Interviewer: The target is an EGF-like domain-containing protein from Chitinophagaceae.

Target sequence: MRFWKTTLLSTSIVVAAVAGIVTYSSCEKDACTNVSCQHGGSCNNGACKCPTGYDDPTCGTRTTDRFAGTYAGFTTCNNSAQVIDTLFILGNVPHQFLSVQVTQKTHNTDVLFGVVNTNETTYALDFPTVYGTHYSKTFHATLQSSTKLVFDTYEYDTNTMAGPIVNKCTFVGFKR

Starting binder sequence: PPLSPAQRRKLMRWIPILEELLEDFLAELAAKDPEAYAEFIHHGGHHHHHDDEEVQRIIDQIRHVADQIEQLERAIAQ

The two are predicted to dock like this:
Amino acid sequence: MRFWKTTLLSTSIVVAAVAGIVTYSSCEKDACTNVSCQHGGSCNNGACKCPTGYDDPTCGTRTTDRFAGTYAGFTTCNNSAQVIDTLFILGNVPHQFLSVQVTQKTHNTDVLFGVVNTNETTYALDFPTVYGTHYSKTFHATLQSSTKLVFDTYEYDTNTMAGPIVNKCTFVGFKR
Amino acid sequence: PPLSPAQRRKLMRWIPILEELLEDFLAELAAKDPEAYAEFIHHGGHHHHHDDEEVQRIIDQIRHVADQIEQLERAIAQ
Repeated sequence: MRFWKTTLLSTSIVVAAVAGIVTYSSCEKDACTNVSCQHGGSCNNGACKCPTGYDDPTCGTRTTDRFAGTYAGFTTCNNSAQVIDTLFILGNVPHQFLSVQVTQKTHNTDVLFGVVNTNETTYALDFPTVYGTHYSKTFHATLQSSTKLVFDTYEYDTNTMAGPIVNKCTFVGFKR
Repeated sequence: PPLSPAQRRKLMRWIPILEELLEDFLAELAAKDPEAYAEFIHHGGHHHHHDDEEVQRIIDQIRHVADQIEQLERAIAQ
């Protein structure tokens, strides 16, 4: 008895839900009517699908532009006192929409090339390992907010990553 | 110590990424200053300092990415 009454209510709900679904489907069609996807993005059900190198709801942001800029902050290496530092990130285009170059004032004049990590949950930069004769360095960068950058450098005693970390530097800075 | 197979594969994935970037910088140099490009290729990229800041910037980018590729190739070959 309870199951049959629930079935009758479900039938009425299904009819209303079907009418509501049809209405919502019409609204979803209309939702794309006022959506303008930039840079060749495509609207699907009121949301833009963005080409490689663009994001945000209208594909209006070049992904490398999130990282690009001058960051003022501090670098701390191992247990040493903080040092005032500046980190500069430039997005490299025209054919590498996800590539960046990084220059760090306290590091030297060398440029570090990397790419934006396309992991959907993290705004991060990936870098190749740098090798010297008797050392190697790995790097990692994350945007903690729209303006806050954390940039880590790990130096290893060997030209592999199998040895102990002999120096770890962390830059924390904010976009000017 | 030699790289593990997993470490070697990870480094090898970077080579084509950096090579494509290098090709983009070389194309930019060739488009910006074809004569500087030809000279750069002839001398292996080590011979001239250019007064044009834009041309010199592109040359510096080429040198840096080429150095990264070379370092990775050495590490992979171990």

The structures and the binding effects discussed here are all computed estimates, and only experiments could confirm them.

The first trial makes four replacements in the binder: glutamine 7 to asparagine, leucine 21 to isoleucine, phenylalanine 25 to glutamate and leucine 72 to methionine. Do they make it bind the target better?

Designer: No, it is predicted to bind worse, so the starting design stays the best. Before the change, Leu21 and Phe25 on helix 1 both pack against the target's Phe113, Leu72 on helix 3 sits against Pro128 and Tyr131, and Gln7 only grazes Met161. The model settles on no reliable arrangement for the variant, so its new contacts can't be read. One plausible problem is glutamate 25, which puts a charge where an aromatic ring met another ring, but four replacements together can't be told apart.

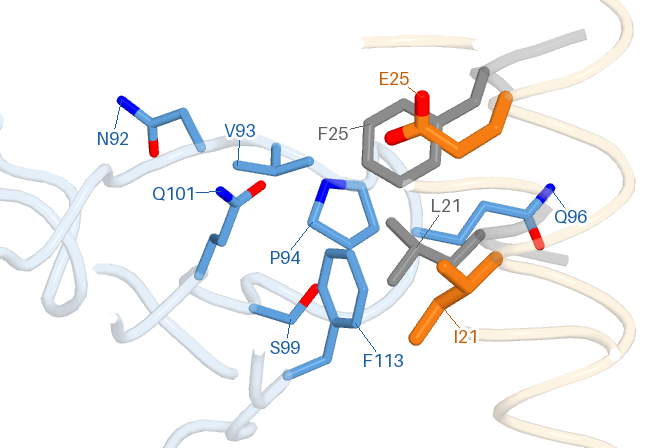
Leucine 21 to isoleucine and phenylalanine 25 to glutamate, with the old side chains in gray, the new ones in orange and target residues including Gln96, Ser99 and Phe113 in blue. In every panel, a dashed line is a polar contact in that particular model; some don't hold up in repeat predictions, and the text doesn't count them.

Interviewer: The next trial also starts from the original design: tryptophan 14 to glycine, leucine 21 to isoleucine, aspartate 24 to alanine and phenylalanine 25 to leucine, all on helix 1. How would you characterise the binding outcome?

Designer: Severely impaired binding, by the prediction, and none of the four is kept. Trp14 spans Gly114, Val115, Asp126, Phe127 and Pro128 of the target, while Asp24 touches His95. Again the variant has no dependable pose. Glycine has no side chain to cover what the tryptophan covered, which probably hurts, though the other three replacements may share the blame.

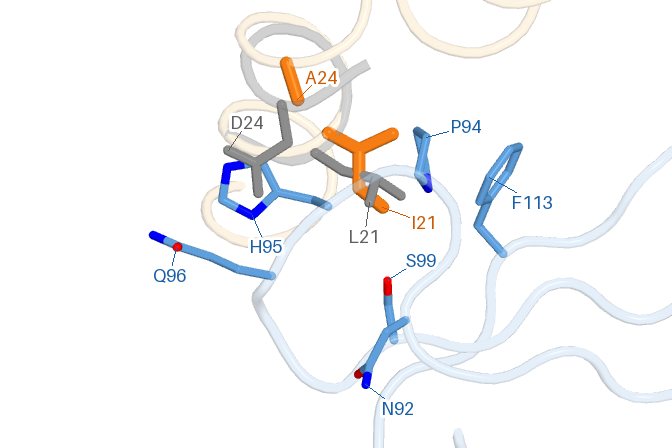
Leucine 21 to isoleucine and aspartate 24 to alanine, shown near the target's Pro94, His95, Gln96 and Phe113.

Interviewer: Now glutamate 20 to leucine on helix 1, with valine 65 to phenylalanine on helix 3. Does that reduce how well the binder holds onto the target?

Designer: Yes, the hold is expected to be much weaker, and the starting design remains the best so far. Glu20 lies against the target's Gln96, and Val65 against Phe113. The variant's placement is too uncertain to show what replaces those contacts. Leucine gives up a charge beside a polar glutamine, and phenylalanine is much bulkier than valine; either could be the cause.

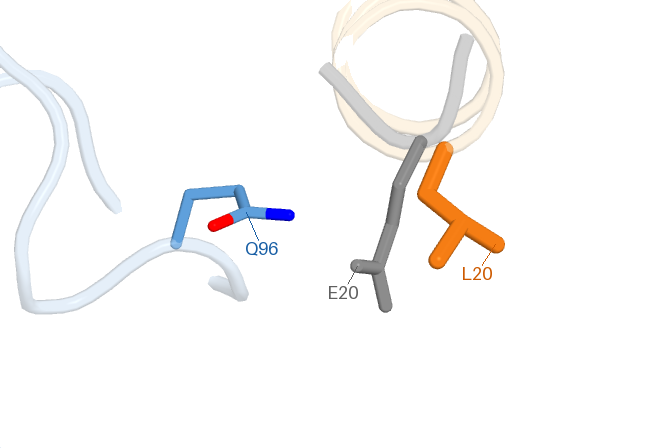
Glutamate 20 to leucine beside the target's Gln96, with the variant laid onto the earlier design's pose.

Interviewer: A single replacement this time: phenylalanine 25 to tyrosine. Does the binder bind better?

Designer: No, the prediction is worse binding, and phenylalanine stays. Only a hydroxyl group is added to a ring that packs on the target's Phe113. With nothing else altered, the loss belongs to this position. The likely reason is that the spot has no good use for an extra polar group, but the modelled pose is too unsure to confirm it.

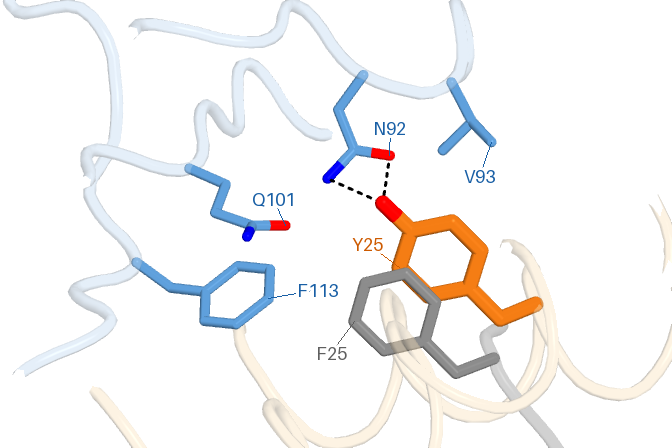
Phenylalanine 25 to tyrosine, with the target's Asn92, Val93, Gln101 and Phe113.

Interviewer: Next is glutamine 71 to asparagine on helix 3, again alone. What is the binding outcome?

Designer: Improved binding, as predicted, and asparagine 71 is carried forward in a new best design. The old glutamine side chain hydrogen-bonds to the backbone of the target's Tyr131. Asparagine keeps that bond and also packs on Val130 and Tyr131. Elsewhere, the binder's Leu3 now meets Tyr131 and Gln68 meets Pro128. Asparagine has the same amide on a shorter side chain, which may suit this close contact better.

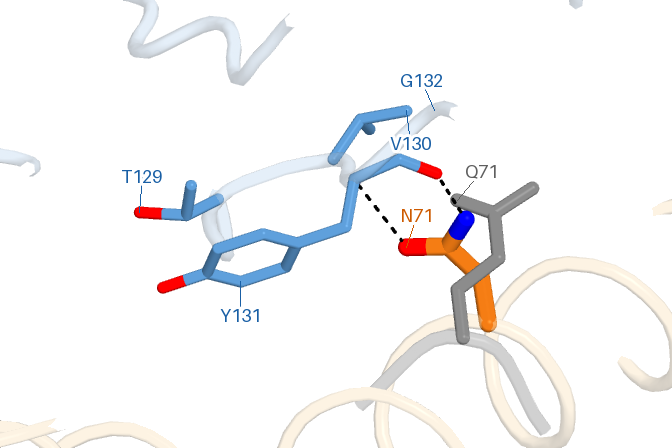
Glutamine 71 to asparagine, with the target's Thr129, Val130, Tyr131 and Gly132.

Interviewer: Starting from that design, asparagine 71 goes to glutamate and its neighbour, leucine 72, to arginine. Does this reduce the hold on the target?

Designer: Yes, the hold is predicted to drop sharply, and both replacements are discarded. Asn71 had its hydrogen bond and packing at Tyr131, and Leu72 rested on Pro128. No trustworthy pose emerges for the pair. Two charged side chains now stand where an amide and a greasy residue worked, a likely mismatch, though the trial doesn't say which matters more.

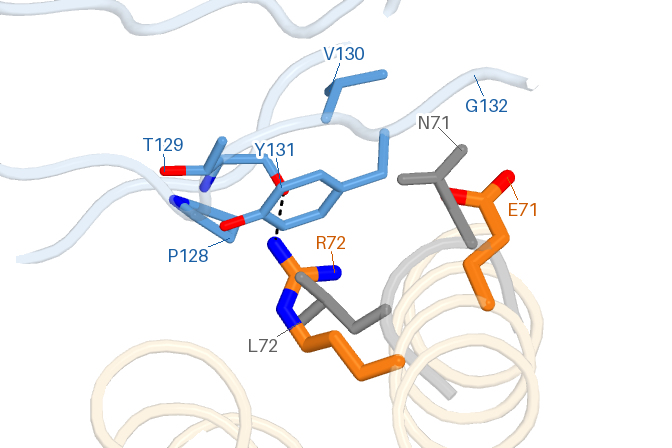
Asparagine 71 to glutamate and leucine 72 to arginine, near the target's Pro128, Val130 and Tyr131.

Interviewer: Back on helix 1, tryptophan 14 to leucine comes with aspartate 24 to leucine. Is the binder any better at binding?

Designer: No, it is modelled as binding far worse, so the design with asparagine 71 still leads. Trp14 covers the stretch from Gly114 and Val115 to Asp126, Phe127 and Pro128, and Asp24 touches His95. The variant's pose is unreliable. Leucine is greasy but much smaller than tryptophan and not aromatic, so it probably can't fill the same space. The loss of the charge at 24 is a second possible cause.

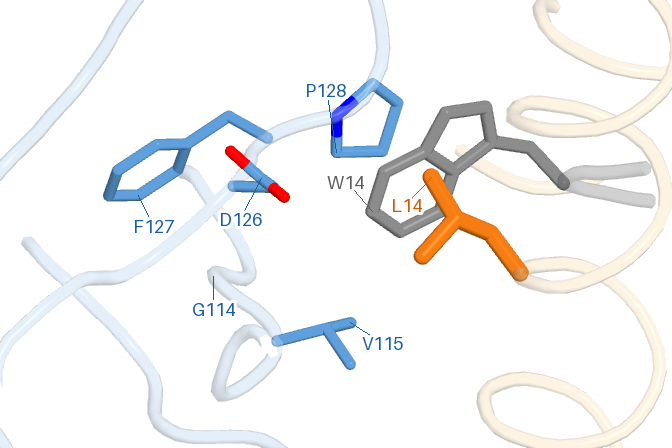
Tryptophan 14 to leucine, with the target's Gly114, Val115, Asp126, Phe127 and Pro128.

Interviewer: Four replacements follow: glutamine 7 to glutamate, leucine 11 to alanine and isoleucine 17 to valine on helix 1, and histidine 64 to aspartate on helix 3. How does binding come out?

Designer: Improved, according to the prediction, and all four are carried forward. Glutamate 7 packs on the target's Met161, which glutamine only brushed. Alanine 11 loses the leucine's contact with Tyr131, but Leu72 gains one there. Residue 17 still just skims Val115, and aspartate 64 keeps the histidine's packing on Val111 and Phe113. Pro1 lets go of Thr160. These mixed changes don't really explain the gain, and no single replacement can claim it.

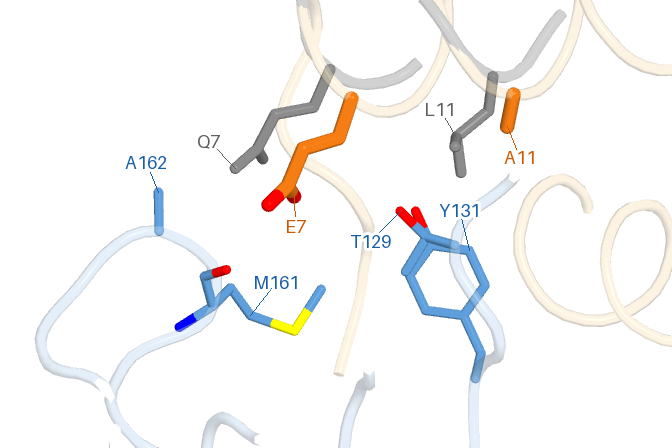
Glutamine 7 to glutamate and leucine 11 to alanine, with the target's Thr129, Tyr131, Met161 and Ala162.

Interviewer: On that new best design, the next trial combines leucine 21 to phenylalanine, glutamate 28 to glutamine, valine 65 to isoleucine and asparagine 71 to tyrosine. Does the binder lose its hold?

Designer: Yes, much of it, the model predicts, and nothing is kept. Phenylalanine 21 stays on Gln96 and Ser99 but loses Phe113. Tyrosine 71 gives up the hydrogen bond to the Tyr131 backbone and hardly meets that residue. Isoleucine 65 still packs on Phe113, and glutamine 28 adds only a faint touch on Pro94. Tyrosine is far larger than asparagine and lacks its amide, a reasonable suspect within a group of four.

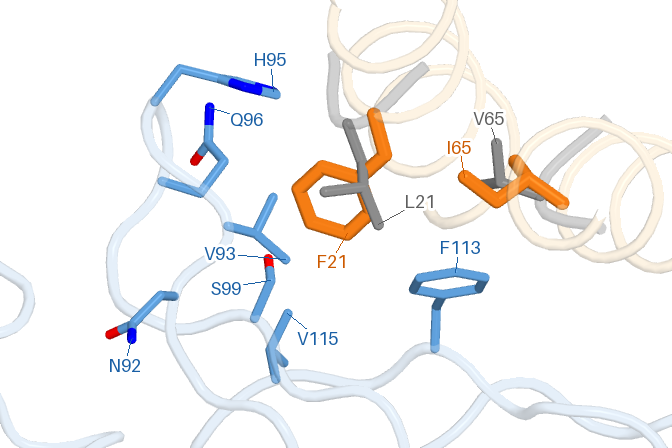
Leucine 21 to phenylalanine and valine 65 to isoleucine, with target residues including Gln96, Ser99 and Phe113.

Interviewer: Now leucine 3 to arginine, in the loop before helix 1, together with valine 17 back to isoleucine. Does that make for better binding?

Designer: Yes, binding is predicted to go up, and both replacements are carried forward. Leucine 3 touched only Tyr131. Arginine packs on Tyr131 and Thr160, and its side chain hydrogen-bonds to the backbone of Asn159. Nearby, Pro1 packs on Ala162 and its backbone bonds to Thr160, while Glu7 bonds to Tyr131. Residue 17 grazes Val115 as before. Arginine's length and polarity probably help it reach this edge, although the two changes weren't separated.

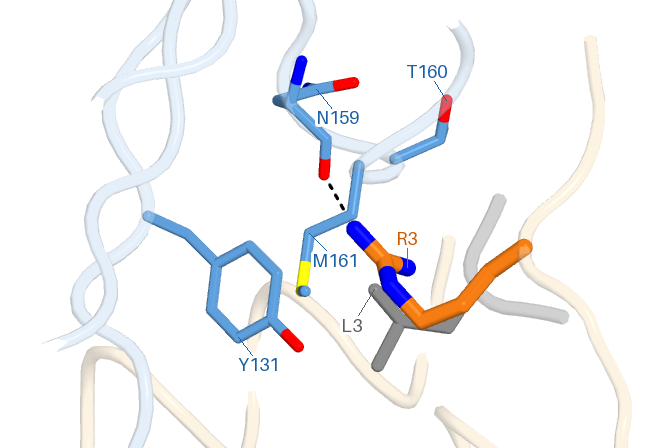
Leucine 3 to arginine, with the target's Tyr131, Asn159, Thr160 and Met161.

Interviewer: From this best design so far, proline 1 goes to methionine, tryptophan 14 to glycine, phenylalanine 25 to leucine and asparagine 71 to serine. What is the outcome?

Designer: Strongly impaired binding, in the prediction, so the previous design stands. The four positions had held Thr160 and Ala162, the Gly114 to Pro128 surface, Val93, Pro94 and Phe113, and Tyr131, respectively. The model can't place the variant with confidence. Every replacement except methionine is smaller than what it replaces, so lost coverage is a fair guess, without a ranking among them.

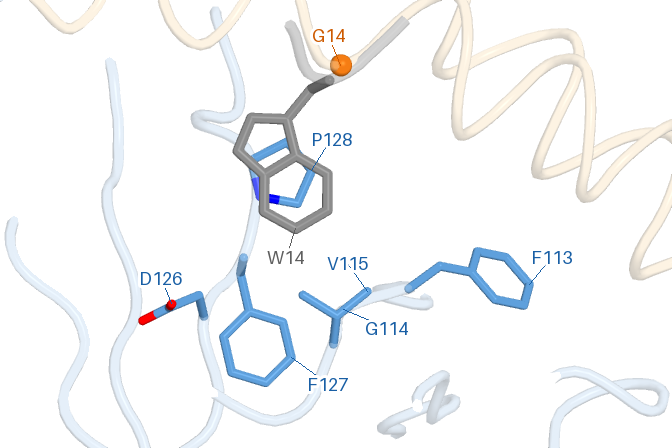
Tryptophan 14 to glycine, with the variant laid onto the earlier design's pose, near the target's Phe113, Val115, Phe127 and Pro128.

Interviewer: The next trial puts leucine back at position 3 in place of arginine, and changes phenylalanine 25 to leucine. Is the hold reduced?

Designer: Yes, it is expected to be far weaker, and arginine 3 and phenylalanine 25 both stay. Leucine 3 keeps Tyr131 but loses Thr160 and the bond to the Asn159 backbone. Pro1 loses its contacts with Thr160 and Ala162. Glu7 swaps its bond to Tyr131 for one to the backbone of Met161. Leucine 25 has no lasting contact at all, perhaps because it is smaller than phenylalanine and has no ring. Both sites lose contacts, so the damage can't be divided.

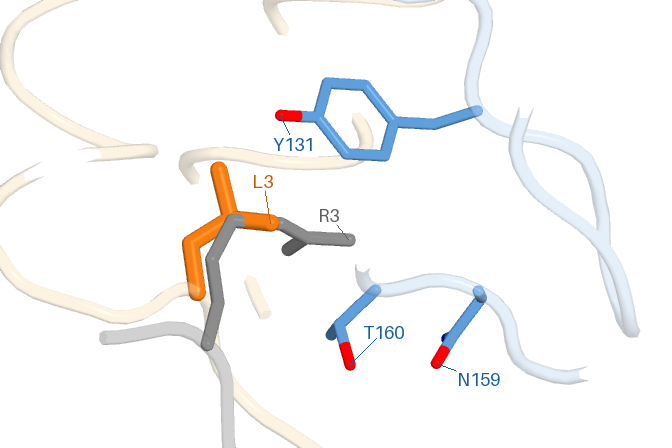
Arginine 3 to leucine, with the target's Tyr131, Asn159 and Thr160.

Interviewer: Four at once again: proline 1 to asparagine, glutamate 7 to glutamine, phenylalanine 25 to leucine and asparagine 71 to serine. Better binding?

Designer: No, far worse binding is predicted, and none is adopted. Asparagine 1 finds no stable partner. Glutamine 7 stays on Met161 and bonds to its backbone, but loses Tyr131. Leucine 25 keeps only Pro94, and serine 71 scarcely reaches Tyr131. Glu20 and Asp24 lose Gln96, and Gln68 loses its bond to the Phe113 backbone; one new bond from Lys10 to the Phe127 backbone doesn't make up for this. Serine's shorter side chain may explain the loss at 71, but not the whole result.

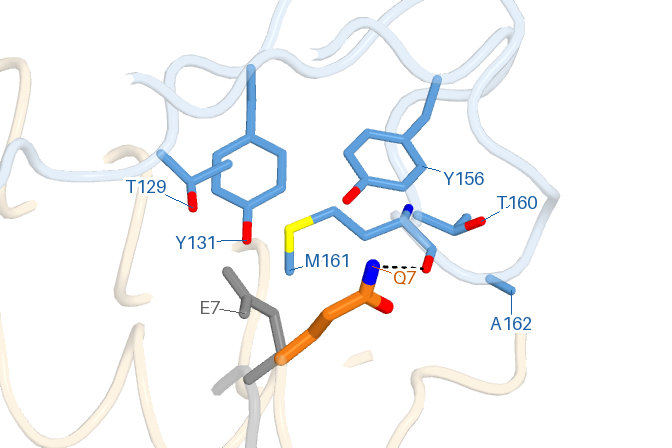
Glutamate 7 to glutamine, with target residues including Tyr131, Thr160, Met161 and Ala162.

Interviewer: How about tryptophan 14 to leucine, glutamate 20 to tyrosine, leucine 21 to tryptophan and asparagine 71 to glutamine?

Designer: Greatly impaired binding, on the model's estimate, and the best design so far is unchanged. Trp14 had its broad contact, Glu20 met Gln96, Leu21 met Gln96, Ser99 and Phe113, and Asn71 held Tyr131. The variant's pose can't be trusted. The bulk moves from position 14 to positions 20 and 21, which may leave one area bare and crowd another, but the four effects can't be separated.

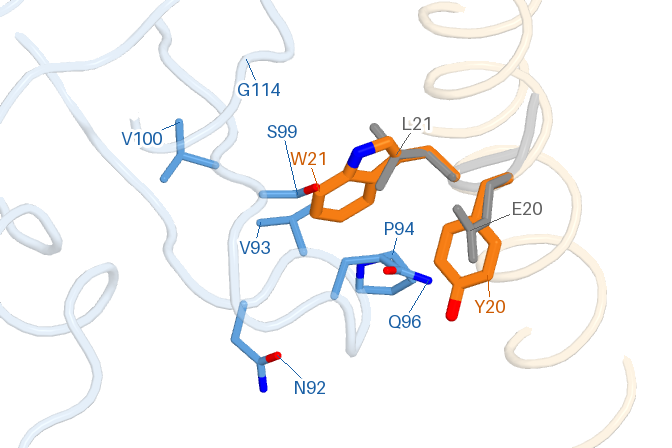
Leucine 21 to tryptophan and glutamate 20 to tyrosine, with the variant laid onto the earlier design's pose, near the target's Pro94, Gln96 and Ser99.

Interviewer: A lone replacement on helix 3: valine 65 to methionine. Does it weaken the hold?

Designer: Yes, markedly, by the prediction, and valine stays. Methionine still packs on Phe113, so the direct contact survives. What goes is Leu21's contact with Phe113 and Gln78's hydrogen bond to Asn159, while Asp24 gains His95. Methionine is longer, and may disturb its surroundings more than it adds. Since nothing else changed, the loss does trace to this position.

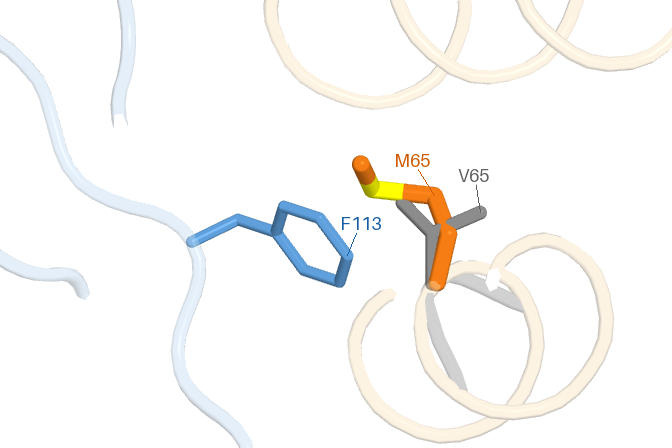
Valine 65 to methionine beside the target's Phe113, with the old binder laid onto the new pose.

Interviewer: And leucine 21 to isoleucine, with alanine 66 to aspartate on helix 3? Is binding better?

Designer: No, it is predicted to stay about the same, so neither is adopted. Isoleucine 21 keeps Gln96, Ser99 and Phe113, as might be expected from a greasy side chain of the same size. Residue 66 has no steady contact before or after. Around them, Glu20 trades its packing on Gln96 for a backbone hydrogen bond to it, Asp24 moves from Pro94 to His95 and Gln96, and Phe25 loses Pro94.

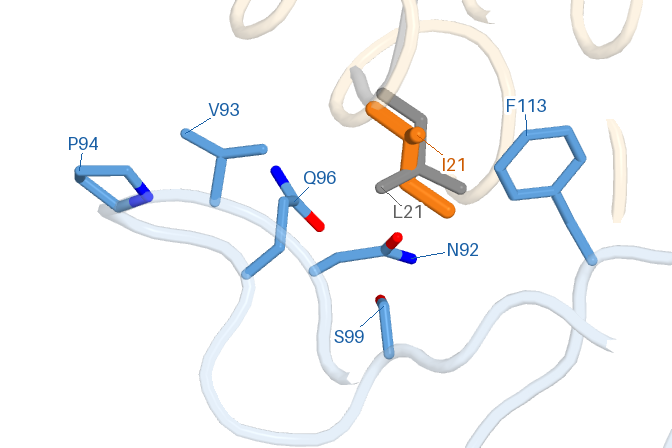
Leucine 21 to isoleucine, with target residues including Pro94, Gln96, Ser99 and Phe113.

Interviewer: Which design ends up as the overall best?

Designer: The one that brought in arginine 3. It also carries glutamate 7, alanine 11, aspartate 64 and asparagine 71, with isoleucine 17 as at the start. It is predicted to bind far better than the starting design.

Final binder sequence: PPRSPAERRKAMRWIPILEELLEDFLAELAAKDPEAYAEFIHHGGHHHHHDDEEVQRIIDQIRDVADQIENLERAIAQ

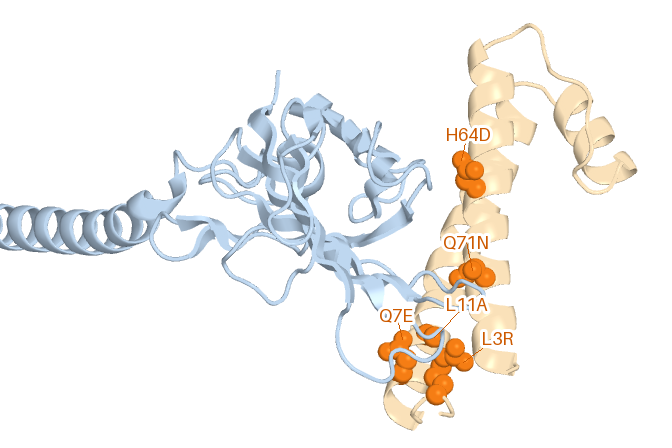
The whole final complex, with the target in pale blue, the binder in pale orange and the side chains that differ from the start as orange spheres.

Interviewer: So what does this target want from a binder?

Designer: The predictions favor a greasy, aromatic centre on helix 1. Position 25 wants phenylalanine against Phe113: tyrosine alone weakens binding, and glutamate or leucine appears only in losing groups. Position 14 wants tryptophan across Gly114 to Pro128; glycine and leucine fail there each time, though always in company. Position 21 suits leucine, and isoleucine seems tolerable, while the larger rings appear only in groups that fail.

On helix 3, keep valine at 65. Methionine alone is costly, and phenylalanine and isoleucine fare badly in combination. Position 71 wants asparagine, whose amide bonds to the Tyr131 backbone. It beats glutamine directly, while glutamate, tyrosine and serine fail only alongside other changes. Leucine 72 is best left greasy, with the same caution.

At the edges, polar side chains do well. Arginine 3 reaches Asn159 and Thr160, and glutamate 7 meets Tyr131 and Met161, though both arrived with other replacements. Glutamate 20 and aspartate 24 sit near Gln96, and swaps to greasy residues there occur only in losing groups. Above all, avoid shrinking the large aromatics, adding bulk at 65, or putting a charge at 71.